Biochemist: The target is a RelE/ParE family type II toxin from Alphaproteobacteria, or possibly one domain of it: MGYRFSEQALNDADALYQSSLDQFGPRAAERYFAFMLNAAQFAADHPLASPERTGSSIPLRVRYFGAHLLVYQTVEGGIVIQRIFHQNQDWFDLL

The starting binder is a nanobody, numbered sequentially: DVQLVESGGGLVQPGGSLRLSCAASESILGTRFLAWYRQGPGEQRELVAVIQSGGAGVYADSVKGRFTISRDNAKNMVYLLMSNLRPEDTAVYYCNRLSNGPWGQGTQVTVSS

A model of the two together, with the target as the first chain:
Amino acid sequence: MGYRFSEQALNDADALYQSSLDQFGPRAAERYFAFMLNAAQFAADHPLASPERTGSSIPLRVRYFGAHLLVYQTVEGGIVIQRIFHQNQDWFDLL
Amino acid sequence: DVQLVESGGGLVQPGGSLRLSCAASESILGTRFLAWYRQGPGEQRELVAVIQSGGAGVYADSVKGRFTISRDNAKNMVYLLMSNLRPEDTAVYYCNRLSNGPWGQGTQVTVSS
């Protein structure tokens, strides 16, 4: 099973990488980005393992990694990652 | 959509090296992420490496230290330099963006004695 990033999730991923680069340098940013991609692959391989988080018309699931989380939905052939949030954001309100 | 065409695959012995190429039909200057994926026999397609527009590569654990992704924005090319190849690296390799791209035909890499 594969994963894809929505356009908004691509923007979130870029912001995550840039913030990590600015705060911790290139090696740390690369390691954390790889950590995110591993979480994305786990979610794609086990799409129902994470609990559904819903208050919307579309069922969304959440997979935590480090201080962040992936918001994704299951689709034919895999998952689509819709957003990437810091766990301290009010991400419930942004869904 | 940008078309991406993979090439450079082949048969190589364990411990050998190959460089894969990915030619884009349009400029990649504005493309934030470009990636290599692979699909082994009977396996699901998996991410191998990702490169940002101006950044260093990010790698799957299985290839870290052995593979290097790079991009040449002026030539609209993405590369994957593979070294110290193992039989488990045998796969069709695909170049794509992280989101919503169609898949090309890929390029076959076979690592066998």

How does it sit?

Structural biologist: It has no reliable placement on the target. Every structure here is computed, and each binding verdict is drawn from those models rather than from measurement.

Biochemist: The first round is V50L+V58I, in CDR2, where neither valine has a known partner. Does that raise binding?

Structural biologist: It doesn't; predicted binding is about flat. These slightly larger side chains leave the placement uncertain, and the starting design remains the parent.

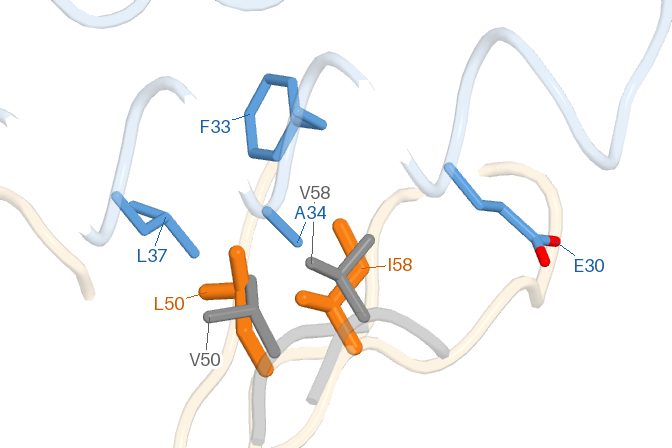
V50L+V58I near target E30, F33, A34 and L37, with old side chains gray, new ones orange and target residues blue. Here and below, any dashes link polar atoms that lie close in one sampled model; the text goes by what most predictions agree on, which may be fewer bonds.

Biochemist: L98Y replaces a CDR3 leucine, also without assignable contacts. Is this a worse binder?

Structural biologist: Yes, it is predicted to bind worse. With no trustworthy pose, I can't say why.

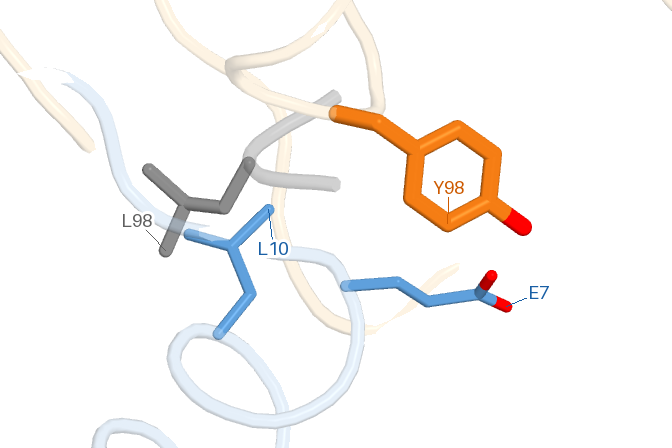
L98Y near target E7 and L10, with the old binder overlaid on the new pose.

Biochemist: Q52F+G54D+G101R changes two CDR2 positions and one in CDR3, none with defined contacts. Up, down or flat?

Structural biologist: Up, by prediction, giving a new parent with a credible pose. F52 lies against target Y17 and F33, D54 hydrogen-bonds to target Y17, and R101 forms a salt bridge with target E7. Aromatic packing with polar support plausibly anchors it, though the three substitutions can't be credited separately.

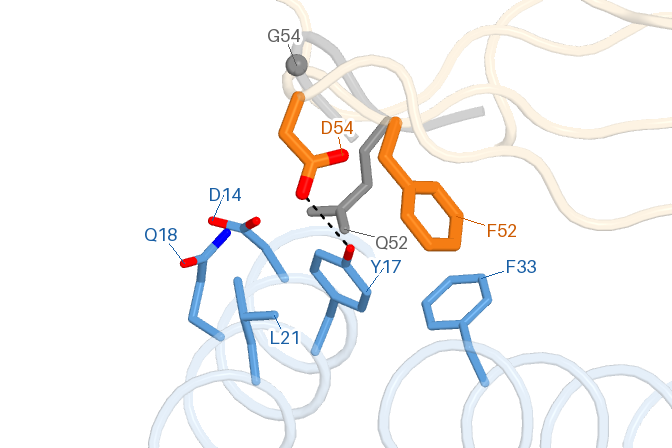
Q52F and G54D beside target D14, Y17, Q18, L21 and F33.

Biochemist: In CDR3, S99 rests against target L10. Is binding preserved with S99G?

Structural biologist: Preserved and improved in the model, so it carries forward. G99 only brushes target Y3 and R4, and binder L98 loses its contact with target L10. Glycine's flexibility may let the loop settle beside the target's strand.

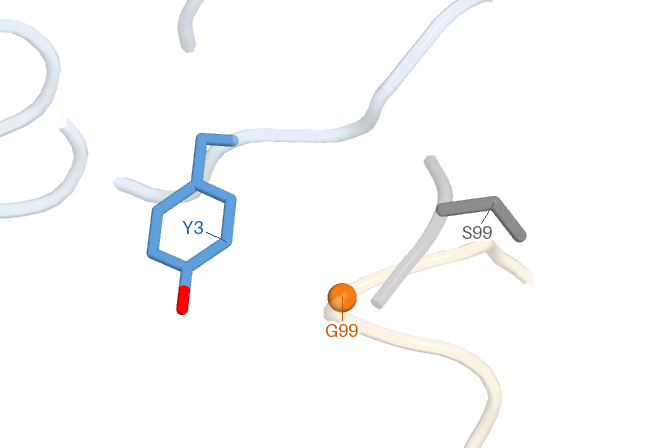
S99G near target Y3, with the old binder overlaid on the new pose.

Biochemist: L98 now leans on F5 in that target strand. Does L98A raise binding?

Structural biologist: It doesn't; predicted binding falls sharply and the pose becomes unreliable. Alanine is probably too short to cover that hydrophobic surface.

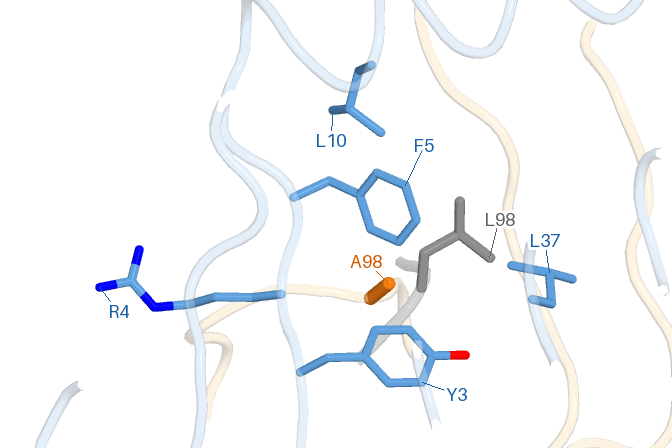
L98A overlaid on the earlier pose, with target Y3, R4, F5, L10 and L37.

Biochemist: G57 in CDR2 grazes target E30. Is the binder worse after G57L?

Structural biologist: Yes, it is expected to bind worse, and its placement is uncertain. The loop may need glycine's backbone freedom here.

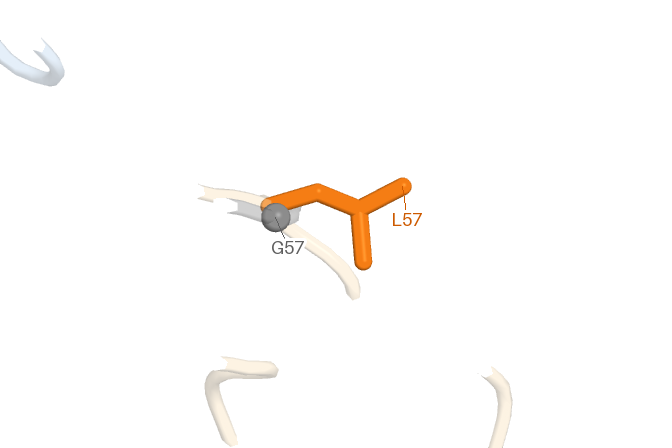
G57L, with no target residue close enough to draw.

Biochemist: L98Y again, now in a parent whose leucine contacts target F5. Which way does binding go?

Structural biologist: Far down in the prediction, with no dependable pose. Since alanine also fares badly, this spot seems to suit leucine's particular size and shape.

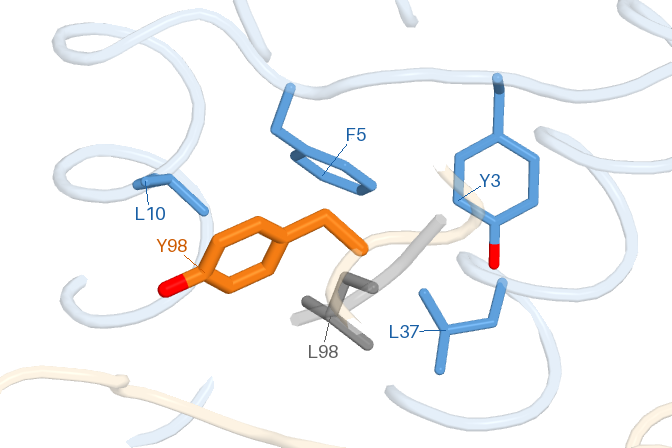
L98Y with target Y3, F5, L10 and L37.

Biochemist: In CDR1, R32 hydrogen-bonds to target N11 and lies along N11 and D14. Binder F33 nestles among target L10, A13, D14 and F33. Does binding survive R32Q+F33K?

Structural biologist: No, the model shows a large loss and no settled pose. Putting lysine's charge into a mostly hydrophobic patch is a likely cause, but glutamine may contribute.

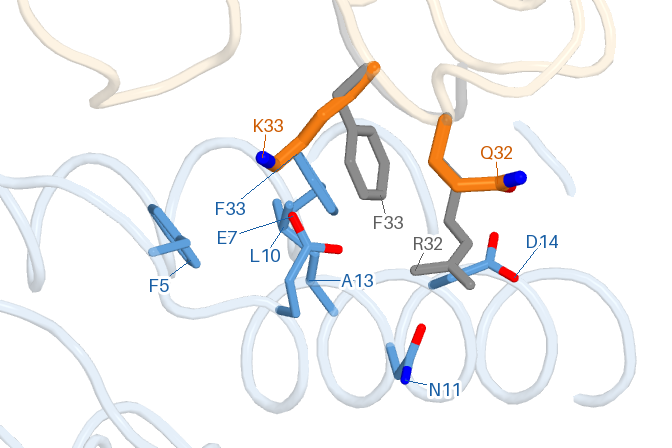
R32Q+F33K overlaid on the earlier pose, with target residues including L10, N11, A13, D14 and F33.

Biochemist: G99 has only its light touch on target Y3 and R4. Does G99Y raise binding?

Structural biologist: It lowers predicted binding. Y99 meets target E7 and L10, and binder N100 reaches target R4, but binder R32 loses its packing against target N11. The ring may gain contacts by displacing the loop.

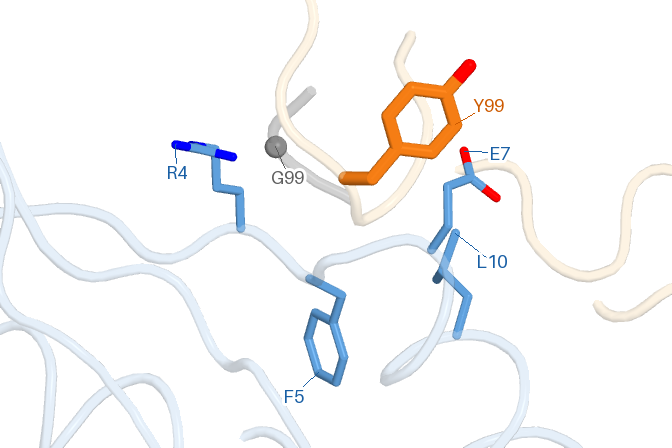
G99Y near target R4, F5, E7 and L10, with the old binder overlaid on the new pose.

Biochemist: R32 engages target N11 and D14, while A56 in CDR2 skims target Y17. Is R32K+A56R worse than the parent?

Structural biologist: No, it is predicted to bind better and becomes the parent. K32 keeps the hydrogen bond to target N11 and the contact with D14. R56 reaches target P26 and pairs with E30, and binder L98 regains target L10. That added reach may outweigh binder R101 nearing the like-charged target R4, though neither substitution is isolated.

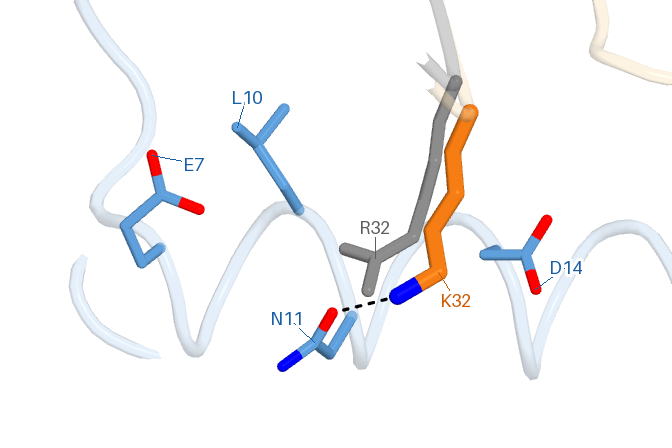
R32K beside target E7, L10, N11 and D14.

Biochemist: Back to G57, still grazing target E30. Up, down or flat for G57T?

Structural biologist: Steeply down, as modelled. Threonine also just grazes target E30. Binder R56 moves against target Y17, while binder D54 loses its hydrogen bond and packing there. As with leucine, a side chain here probably distorts CDR2.

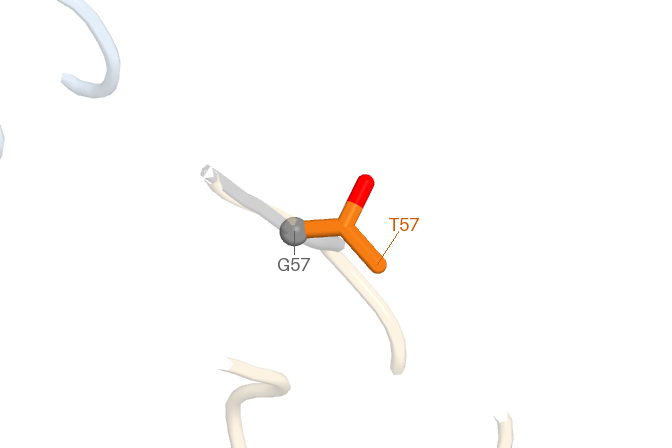
G57T, with no target residue near enough to show.

Biochemist: R97 in CDR3 has a salt bridge with target E7. Is binding preserved with R97M?

Structural biologist: Preserved and improved, by prediction, so this is the new parent. M97 hardly touches target L10, but binder N100 now contacts L10 and hydrogen-bonds to the target's F5 backbone. Framework Y37 hydrogen-bonds to target Y3, and binder R101 is no longer close to target R4. Giving up the salt bridge apparently lets CDR3 seat better.

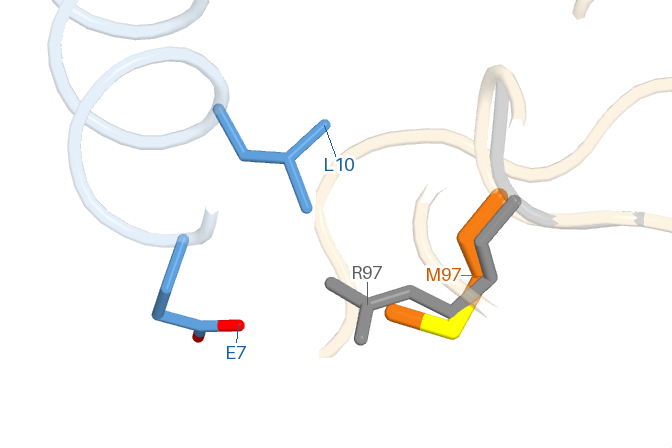
R97M near target E7 and L10.

Biochemist: In this parent, R56 rests on target P26. Does R56T raise binding?

Structural biologist: No, computed binding drops greatly. Threonine only skims target Y17 and E30, and binder D54 loses its packing against Y17, although binder R101 pairs with target E7. Like the earlier alanine, threonine is probably too short.

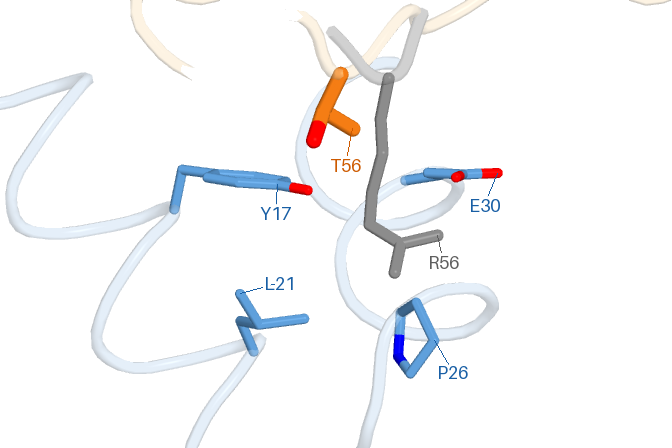
R56T with target Y17, L21, P26 and E30.

Biochemist: N100 holds the target's F5 backbone and touches target L10. Is N100G a worse binder?

Structural biologist: Yes, the prediction is worse. Glycine merely brushes target R4, and framework Y37 and Q44 lose their hydrogen bonds to target Y3 and the M1 backbone. Asparagine's amide seems to keep this whole edge aligned.

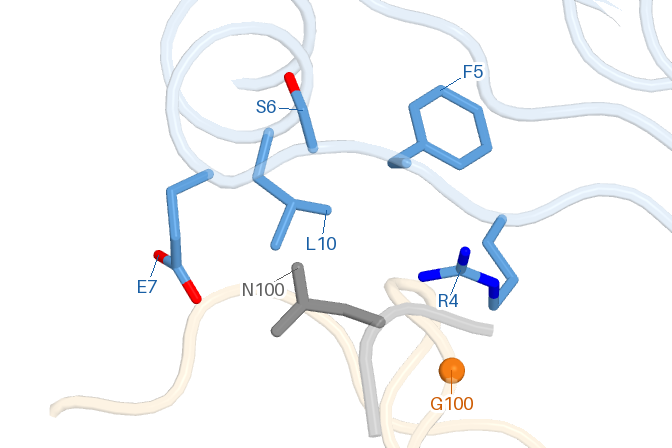
N100G with target R4, F5, S6, E7 and L10.

Biochemist: Consider F52Y+L98D+N100H. F52 contacts target Y17 and F33. L98 and N100 each hydrogen-bond to the target's F5 backbone and touch L10, and L98 also covers F5. Which way does binding move?

Structural biologist: Far down in the model, with no reliable pose. Burying aspartate at the leucine's hydrophobic site looks costly, but any of the three could contribute.

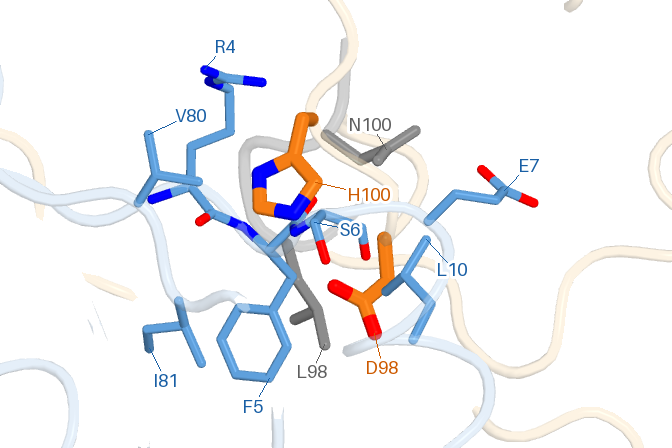
L98D and N100H overlaid on the earlier pose, with target residues including F5, L10, V80 and I81.

Biochemist: F52K alone replaces the ring against target Y17 and F33. Is binding preserved?

Structural biologist: No, it is predicted to be much reduced. Lysine keeps target Y17 but loses target F33. Binder Y37 loses its bond to target Y3, while binder R101 pairs with target E7. A flexible, charged chain seems a poor substitute between two aromatics.

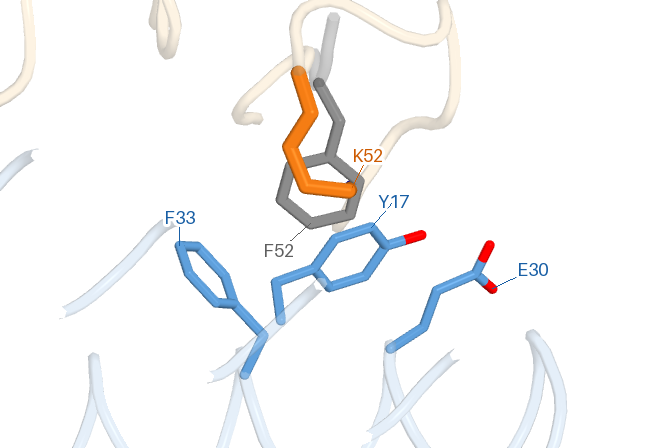
F52K with target Y17, E30 and F33.

Biochemist: K32 bonds to target N11 and touches D14, and S53 in CDR2 grazes target Q18. Does K32R+S53V raise binding?

Structural biologist: It lowers it, by prediction. R32 keeps both contacts and adds a salt bridge with target D14, while V53 finds no stable partner. The contacts don't explain the loss, and either substitution could be responsible.

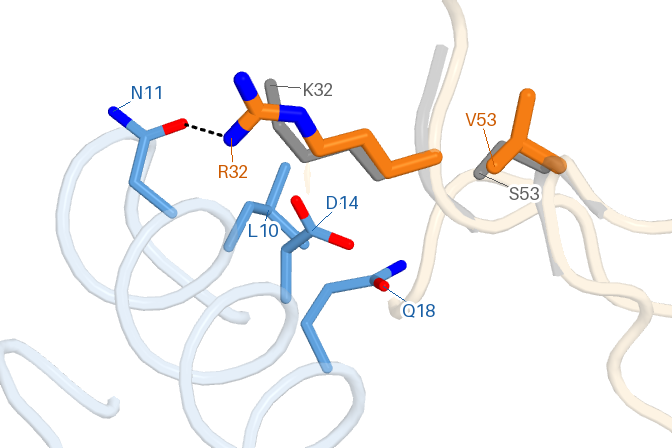
K32R+S53V with target L10, N11, D14 and Q18.

Biochemist: M97 lightly touches target L10, and G99 skims target Y3, R4 and F5. Is the binder worse after M97P+G99Q?

Structural biologist: Yes, it is expected to bind far worse. P97 still grazes target L10, and Q99 settles against it. Binder Q44 gains packing with target M1, and binder R56 a salt bridge with target E30. But binder N100 loses both its contacts, and binder Y37 its hydrogen bond. Proline's rigidity, the loss of glycine or both probably reshape CDR3.

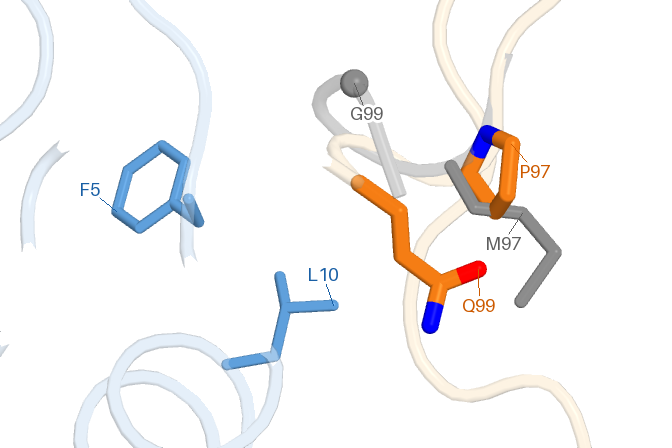
M97P+G99Q near target F5 and L10, with the old binder overlaid on the new pose.

Biochemist: F52H+L98S changes the ring against target Y17 and F33, and the leucine against target F5 and L10. Up, down or flat?

Structural biologist: Sharply down in the prediction, and the placement becomes uncertain. Both hydrophobic contacts turn more polar, a plausible cause, though their shares can't be separated.

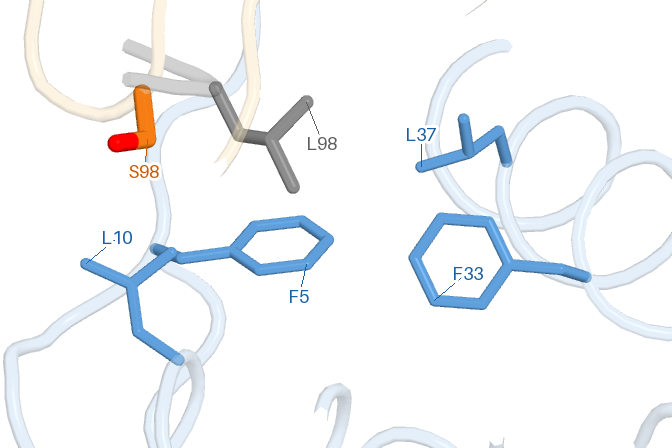
L98S with target F5, L10, F33 and L37.

Biochemist: Which design is best overall?

Structural biologist: The one carrying R32K+Q52F+G54D+A56R+R97M+S99G+G101R, which has a confident modelled interface and is predicted to bind far better than the start: DVQLVESGGGLVQPGGSLRLSCAASESILGTKFLAWYRQGPGEQRELVAVIFSDGRGVYADSVKGRFTISRDNAKNMVYLLMSNLRPEDTAVYYCNMLGNRPWGQGTQVTVSS

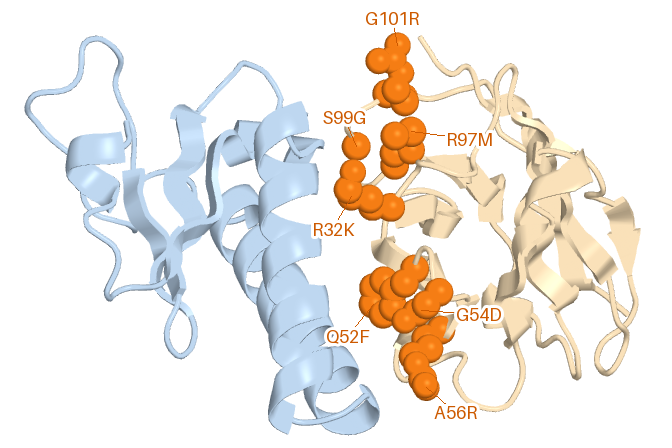
The final complex, with the target pale blue, the binder pale orange and side chains that differ from the start as orange spheres.

Biochemist: So what does this target want?

Structural biologist: The predictions favor hydrophobic side chains at the center: binder F33 against target L10, A13 and F33, F52 against target Y17 and F33, and L98 against target F5 and L10. Framework L47 adds contact with target L37.

Around them, they favor hydrogen bonds from binder K32 to target N11, D54 to target Y17, Y37 to target Y3, and Q44 to the target's M1 backbone. The L98 backbone and N100 both bond to the target's F5 backbone. Position 56 suits a long arginine reaching target P26, 97 suits methionine over arginine, and 57 and 99 suit glycine.

They disfavor charges at the hydrophobic center, shrinking or enlarging L98, and side chains at those glycines. Extra salt bridges are no guarantee: several variants gain one and are still predicted to bind worse.